# Covering a Strand, a Helix End and an Acid: A Minibinder Against a Thiamine-Phosphate Synthase

## The surface to be covered

Let's begin with the patch of target that the binder covers. Its middle is greasy: neighbouring strands offer isoleucine, valine, phenylalanine and a tyrosine ring. To one side, the end of a helix presents serines and another isoleucine. Between them a loop carries an aspartate, a negative charge that any binder must deal with.

The target is a secondary thiamine-phosphate synthase enzyme from Oscillospiraceae, and the binder is a 94-residue minibinder. The structures are modelled, and every verdict on binding comes from a predicted score for the interface; nothing here is measured.

Target sequence: MYQTIQLTTGPMQALDITEKVRACVRESGVQNGICVLFVPHTTAAISLGKKDAEGKVGEDFQGELDRVIPLRANTIHVETPFDAAGHIKSSIVGVDITPPICDGELVLGDDQAVYFYEFDGPRPRKVLVKCYGK

Starting binder, our first baseline: SKSFSIEEREFILTLENGSKVLVVVSRVGDLFATKIYLIKNDKYLFPVLDLIGEVEDGKVVIKEAIQQNFSIDKKMKEEIEKRVLSLLNELIKQ

Modelled complex:
Amino acid sequence: MYQTIQLTTGPMQALDITEKVRACVRESGVQNGICVLFVPHTTAAISLGKKDAEGKVGEDFQGELDRVIPLRANTIHVETPFDAAGHIKSSIVGVDITPPICDGELVLGDDQAVYFYEFDGPRPRKVLVKCYGK
Amino acid sequence: SKSFSIEEREFILTLENGSKVLVVVSRVGDLFATKIYLIKNDKYLFPVLDLIGEVEDGKVVIKEAIQQNFSIDKKMKEEIEKRVLSLLNELIKQ
């Protein structure tokens, strides 16, 4: 059974969705197992990243990705649409993560957070959540 | 937490077409979360497939296969699934 996290994103946004995921895990009733988080989008991604009191780590990551895969540099000459950089970024970062559940809680490292990355936007986006275990 | 919740193993498989994949197996009790990355140019990792498995009646059953946005062809996907499943079944015999 899926749960769905609904998001409204800005352009090139990085969102810490950790507390939304924790709520889904608690609601699932799964005590020990895994939480599968899936981003069903071709220009967005999800990862575990460093927690940040000021919310700047996600912006730094987006900036570094843009230095490596620029939004419009030379991508027009490839056979991809105008959002080609977003598709590439999504393919590199990935669209699922599978953190553990222990004693009814999502397990992350002390400095870890769950980040949703928007590589296009603004867009309505979703994250599918499926918890496995007992 | 339990020791099984943190167990992680890595394997490299060479596919029939010569491509190499990194297989990262995480086990939590009877559940396996297995991430598969295509290795390009001997250094770049592209996530291609995630497999969720569960031990049922002494063997691993794949509960979910999540294809990533980096496309792999059907034959490659089927080979990866078959070889990873075999690997997981060997791991539970230990």

In this baseline, the binder's V28, L31 and I52 cover the target's G33, I34, V36 and Y132. Binder K35 forms a salt bridge with target D96, while binder D50 sits near that same aspartate with the same negative charge. Binder F46 and P47 rest against target I92, and binder I66 lies against F38 and D96. At the helix end, binder N69 hydrogen-bonds to S90 and to the backbone of H41.

Each mutant is built on the baseline of the moment, and its edits are carried forward only if the prediction improves.

## Strands 2 and 3, over G33 and Y132

The opening mutant carries two edits, V28I and L31I. In the baseline, the binder's V28 touches the target's G33 and I34, and L31 touches G33 and Y132. With V28I and L31I, the predicted affinity of the binder for the target falls, so the baseline stands. I28 now meets I34 and P100, and I31 meets I34, Y132 and G133. Both side chains stay greasy, but neither touches G33 any more, and K35 loses its hydrogen bond to the backbone of D96. Those losses may matter, though the two edits can't be separated.

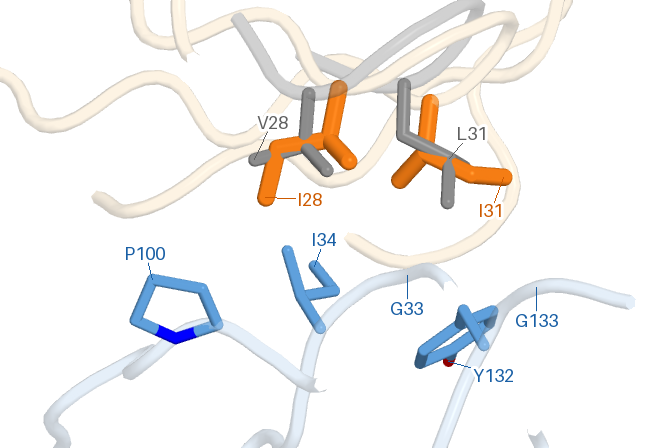
Close-up of V28I and L31I, with the old side chains in gray, the new ones in orange and target residues G33, I34, P100, Y132 and G133 in blue. Each close-up shows one of several predicted models, with close polar atoms joined by dashes; the text follows the consensus of the predictions, so the two can differ.

## Strands 4 and 5, around Y132

The next mutant has one edit, E64L, on strand 5. The binder's E64 forms a salt bridge with the target's K130 and a hydrogen bond with Y132. The E64L variant's affinity probably rises above the baseline's, and L64 is carried forward. The salt bridge and hydrogen bond are gone, and L64 instead lies against Y132. A greasy side chain probably suits that ring better than a charged one.

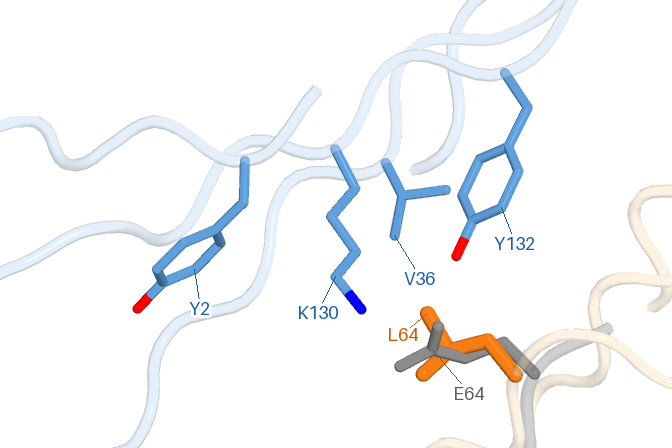
Close-up of E64L with target residues Y2, V36, K130 and Y132.

Now a pair on strand 4, D50N and I52W. The binder's D50 sits against the target's D96, negative beside negative, and I52 nestles among I34, V36 and Y132. Bottom line on D50N with I52W: much poorer predicted binding, and the baseline stays. The model no longer settles on a trustworthy placement, so there are no new contacts to read. Tryptophan is far larger than isoleucine and may not fit, but the pairing leaves each edit's share unknown.

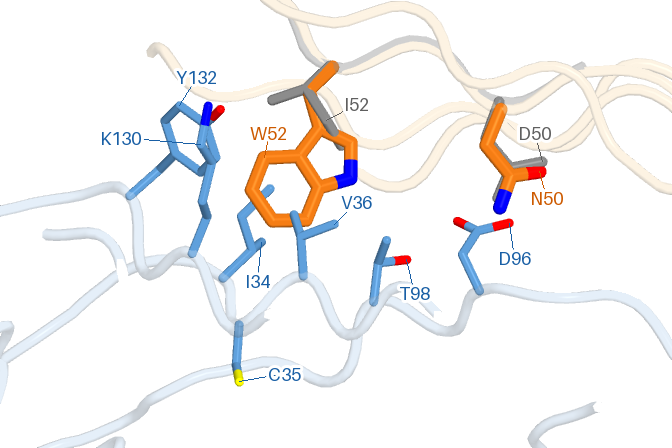
Close-up of D50N and I52W, the variant laid onto the earlier design's pose, with target residues I34, C35, V36, D96, T98, K130 and Y132.

Another pair follows, I52L and L64F. Again I52 covers the target's I34, V36 and Y132, and its neighbour L64 covers Y132. Swap in I52L and L64F and the binder ends up, by prediction, a far weaker binder; the baseline is unchanged. Here too the modelled placement is unreliable. The extra bulk of phenylalanine is one possible cause, but this mutant alone can't say which edit does the harm.

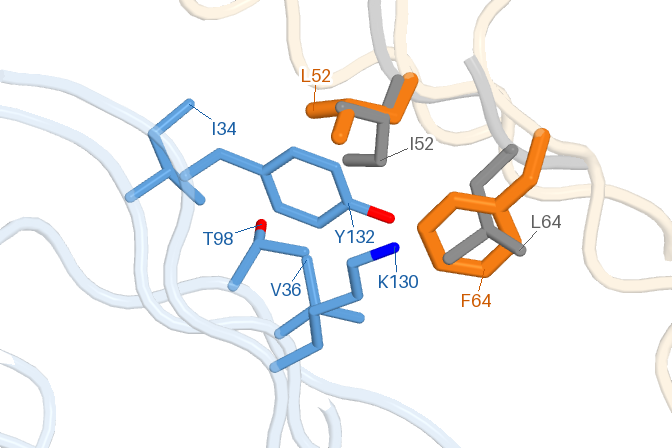
Close-up of I52L and L64F with target residues I34, V36, T98, K130 and Y132.

Stay at the same strand 5 position for L64Y. The leucine being replaced rests against the target's Y132. With L64Y, the predicted affinity of the binder for the target falls steeply, and L64 stays in the baseline. The model gives no dependable new contacts. Tyrosine is bulkier than leucine and brings a polar hydroxyl, and either could be unwelcome here.

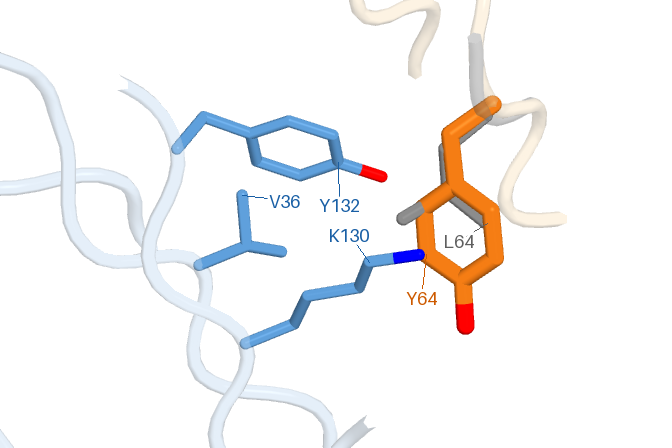
Close-up of L64Y with target residues V36, K130 and Y132.

## The outer strands and the loop by V95

K20R is an edit on strand 2, away from the interface: the binder's K20 has no lasting contact with the target. The K20R variant's affinity probably stays level with the baseline's, so the edit isn't carried forward. R20 makes no lasting contact either. Elsewhere, N69 no longer rests against the target's S91. Swapping one positive charge for another, out of reach of the target, would be expected to change little.

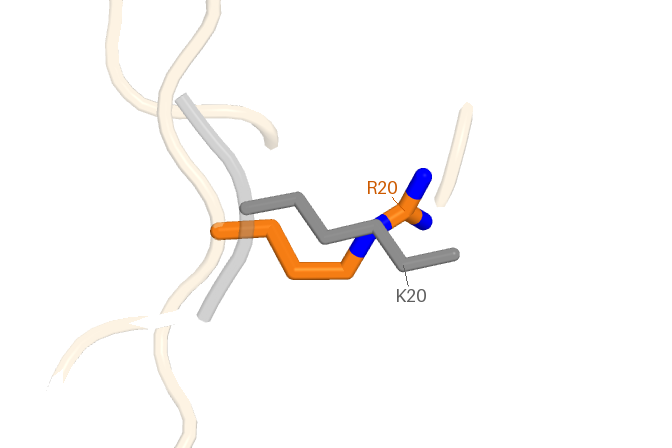
Close-up of K20R, where no target residue is close enough to be drawn.

F4V is in a loop near the binder's start. There, the binder's F4 touches the target's N32, I101 and C102. Bottom line on F4V: predicted binding unaffected, and F4 remains in the baseline. V4 keeps N32 but loses I101 and C102, as a smaller side chain might. Those two contacts seem to contribute little to the prediction.

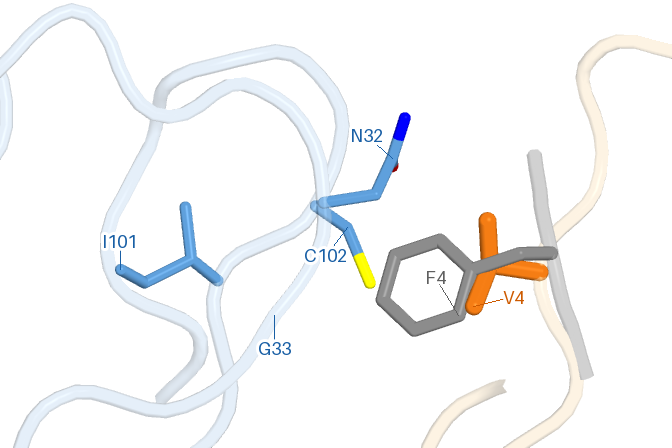
Close-up of F4V with target residues N32, G33, I101 and C102.

Next, K40I on strand 3 comes together with Q68G in a loop. The binder's K40 has no lasting contact with the target, while Q68 hydrogen-bonds to D96 and to the backbone of V95. Swap in K40I and Q68G and the binder ends up, by prediction, a stronger binder; both edits join the baseline. Yet the contacts shrink. G68 only grazes V95, I40 still reaches nothing, and N69 stops resting against S91. The contacts don't explain the gain, and we can't tell which edit brings it.

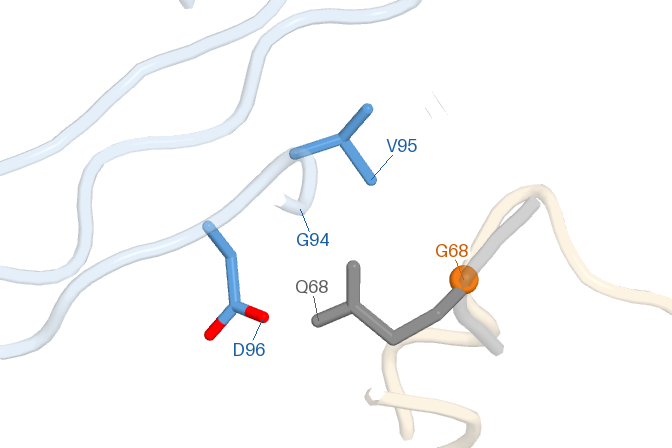
Close-up of Q68G with target residues G94, V95 and D96.

## The helix end, T98 and Y132

N69I takes us to the target's helix end. The binder's N69 is busy here: its side chain hydrogen-bonds to the backbone of H41, its own backbone bonds to S91, and it also hydrogen-bonds to S90 and touches T42. With N69I, the predicted affinity of the binder for the target falls steeply, and N69 stays. The modelled placement is no longer dependable. Isoleucine's side chain can't hydrogen-bond, which probably leaves these polar partners unsatisfied.

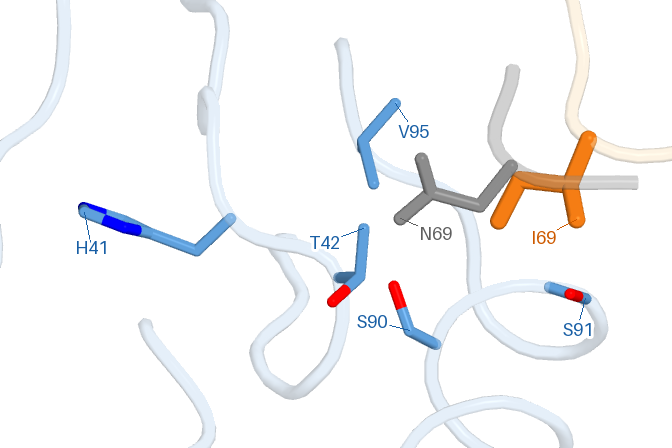
Close-up of N69I with target residues H41, T42, S90, S91 and V95.

On strand 3, the edit is A33F. The binder's small A33 sits against the target's T98. The A33F variant's affinity probably sinks far below the baseline's, and the alanine is kept. No reliable placement emerges. Phenylalanine is much larger than alanine, and there may simply be no room for it.

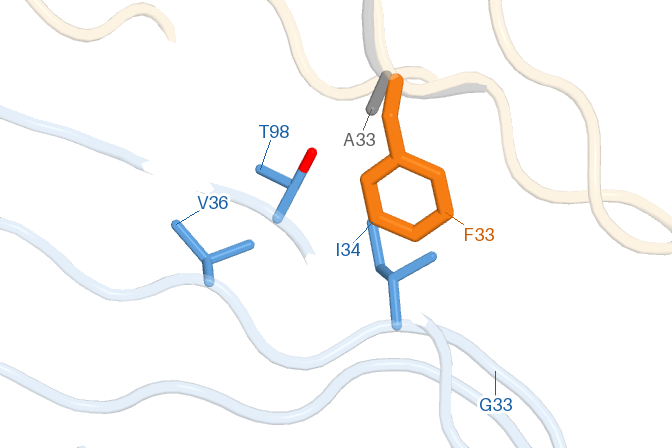
Close-up of A33F, the variant laid onto the earlier design's pose, with target residues G33, I34, V36 and T98.

L64F returns, this time without a partner. In the current baseline, the binder's L64 makes only light contact with the target's V36 and Y132. Bottom line on L64F: much poorer predicted binding, and L64 stays. The model again finds no dependable placement. So phenylalanine does harm here by itself, as tyrosine does, and the bulk of an aromatic ring is a plausible shared reason.

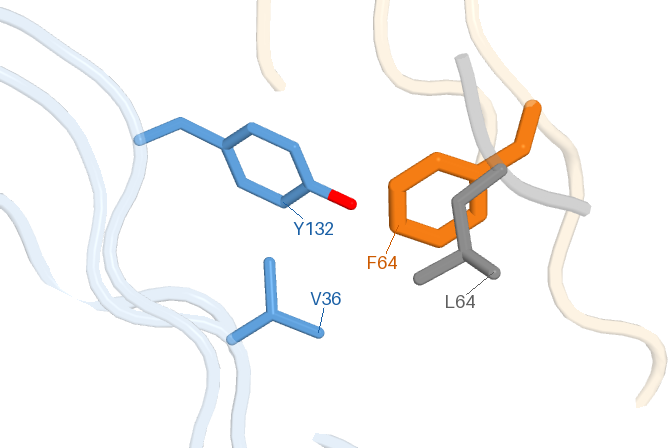
Close-up of L64F with target residues V36 and Y132.

## Across the sheet, from G33 to F38

V28S revisits strand 2, where the binder's V28 covers the target's G33 and I34. Swap in V28S and the binder ends up, by prediction, a far weaker binder; the valine is kept. S28 has no lasting contact with the target, although F4 picks up P100. Serine is smaller and polar, so it probably makes a poor partner for I34.

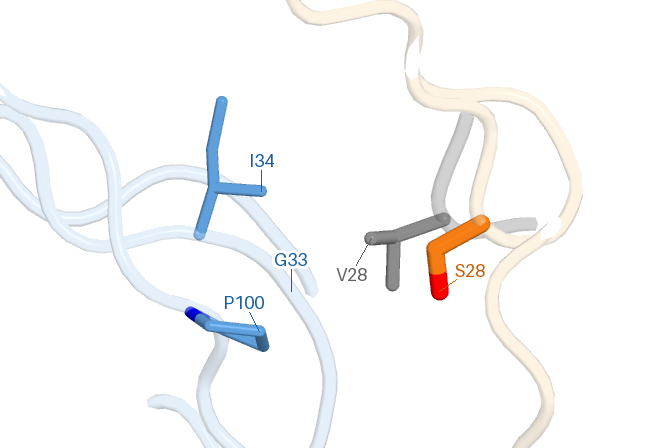
Close-up of V28S with target residues G33, I34 and P100.

N69Y tests the helix-end position again, with the same hydrogen bonds to H41, S90 and S91 at stake. With N69Y, the predicted affinity of the binder for the target falls steeply, and the baseline keeps N69. No trustworthy placement appears. Tyrosine can hydrogen-bond, so polarity alone doesn't seem to be enough. What isoleucine and tyrosine both lack is asparagine's compact amide.

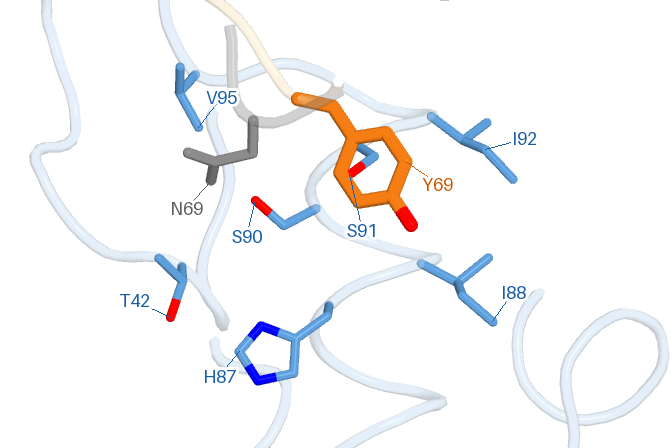
Close-up of N69Y, the variant laid onto the earlier design's pose, with target residues T42, H87, I88, S90, S91, I92 and V95.

I66F is on strand 5, where the binder's I66 lies against the target's F38 and D96. The I66F variant's affinity probably sinks far below the baseline's, and isoleucine stays. The model can't place this variant with confidence. Phenylalanine is greasy too, so its larger size is the likelier problem.

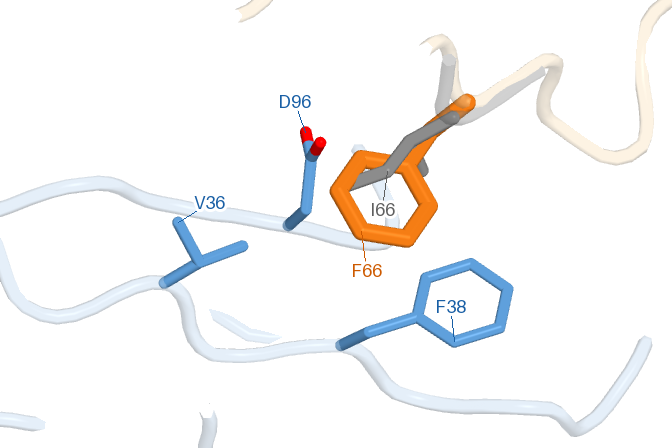
Close-up of I66F with target residues V36, F38 and D96.

K63T is close by on the same strand. The binder's K63 just brushes the target's Y132. Bottom line on K63T: much poorer predicted binding, and the lysine stays. T63 brushes Y132 in the same way, so the contacts don't explain the size of the drop.

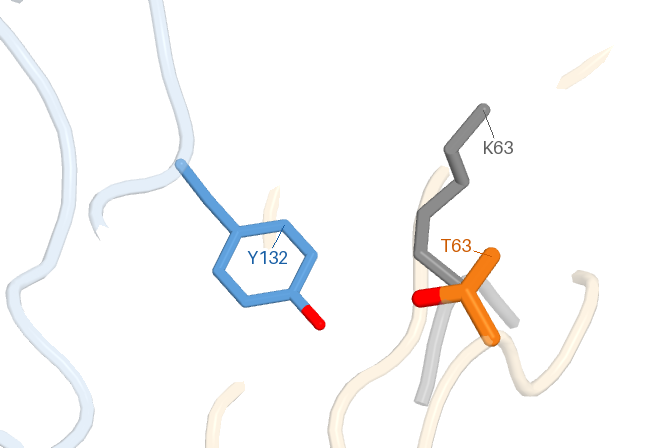
Close-up of K63T with target residue Y132.

## Beside D96, and out to the loops

D50T returns to strand 4, where the binder's D50 sits against the target's D96, two negative charges side by side. Swap in D50T and the binder ends up, by prediction, a stronger binder; T50 joins the baseline. T50 still touches D96 and now hydrogen-bonds to it, and N69 rests against S91. Removing the repulsion between like charges is the likely benefit.

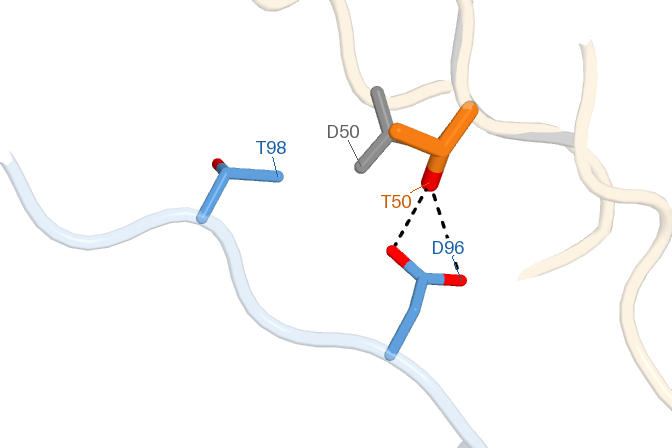
Close-up of D50T with target residues D96 and T98.

K59R and F70Y come as a pair. The binder's K59 has no lasting contact with the target, and F70 rests against S91. With K59R and F70Y, the predicted affinity of the binder for the target stays where it was, and neither edit is carried forward. R59 still reaches nothing and Y70 still rests against S91. Both swaps are conservative, which fits the lack of change.

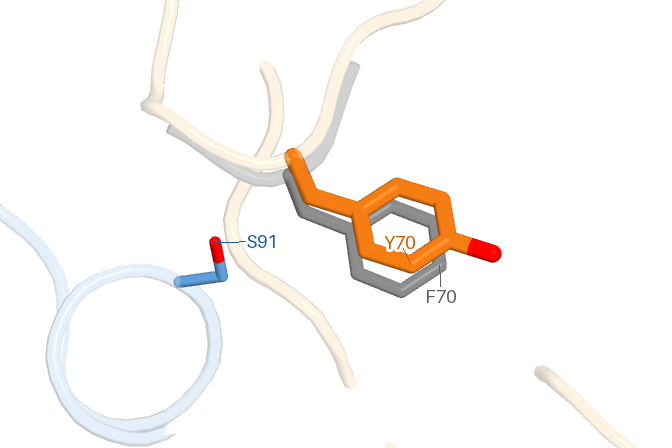
Close-up of F70Y with target residue S91.

F4V comes back, now alongside S26T on strand 2. The binder's F4 touches the target's N32, and S26 has no lasting contact. The variant's affinity probably stays level with the baseline's, so F4 and S26 remain. V4 still touches N32 and T26 touches nothing. With the contacts unchanged, a level prediction is no surprise.

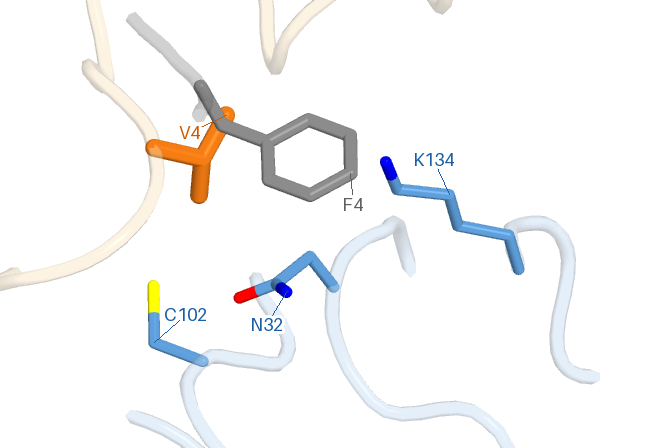
Close-up of F4V with target residues N32, C102 and K134.

## What this target wants from a binder

The overall best design carries E64L, K40I, Q68G and D50T, and it is predicted to bind far more strongly than the starting binder.

Final binder: SKSFSIEEREFILTLENGSKVLVVVSRVGDLFATKIYLIINDKYLFPVLTLIGEVEDGKVVIKLAIQGNFSIDKKMKEEIEKRVLSLLNELIKQ

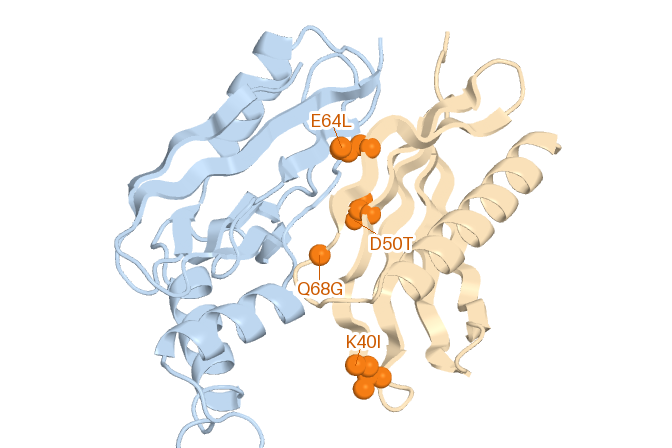
The whole final complex, with the target in pale blue, the binder in pale orange and the side chains that differ from the start as orange spheres.

What do the predictions favor? Over the target's I34, V36 and Y132, they favor greasy side chains of moderate size. At binder position 28, valine does far better than serine; isoleucine was tried only together with L31I, so its own effect is open. At 64, leucine beats glutamate, phenylalanine and tyrosine. At 52, isoleucine is the safe choice, though its replacements never appeared alone. Position 33 favors a small alanine over phenylalanine, and 66 favors isoleucine over phenylalanine beside F38.

Near the target's D96, keep K35 for its opposite charge and avoid an acid at 50, where threonine is favored. At the helix end, keep N69, whose hydrogen bonds neither isoleucine nor tyrosine replaces successfully.

Position 4 tolerates valine. Keep K63 too, even though its contacts don't say why. The gain from K40I with Q68G is a reminder that fewer visible contacts can still come with a better prediction. Above all, avoid forcing aromatic bulk into the middle of this interface.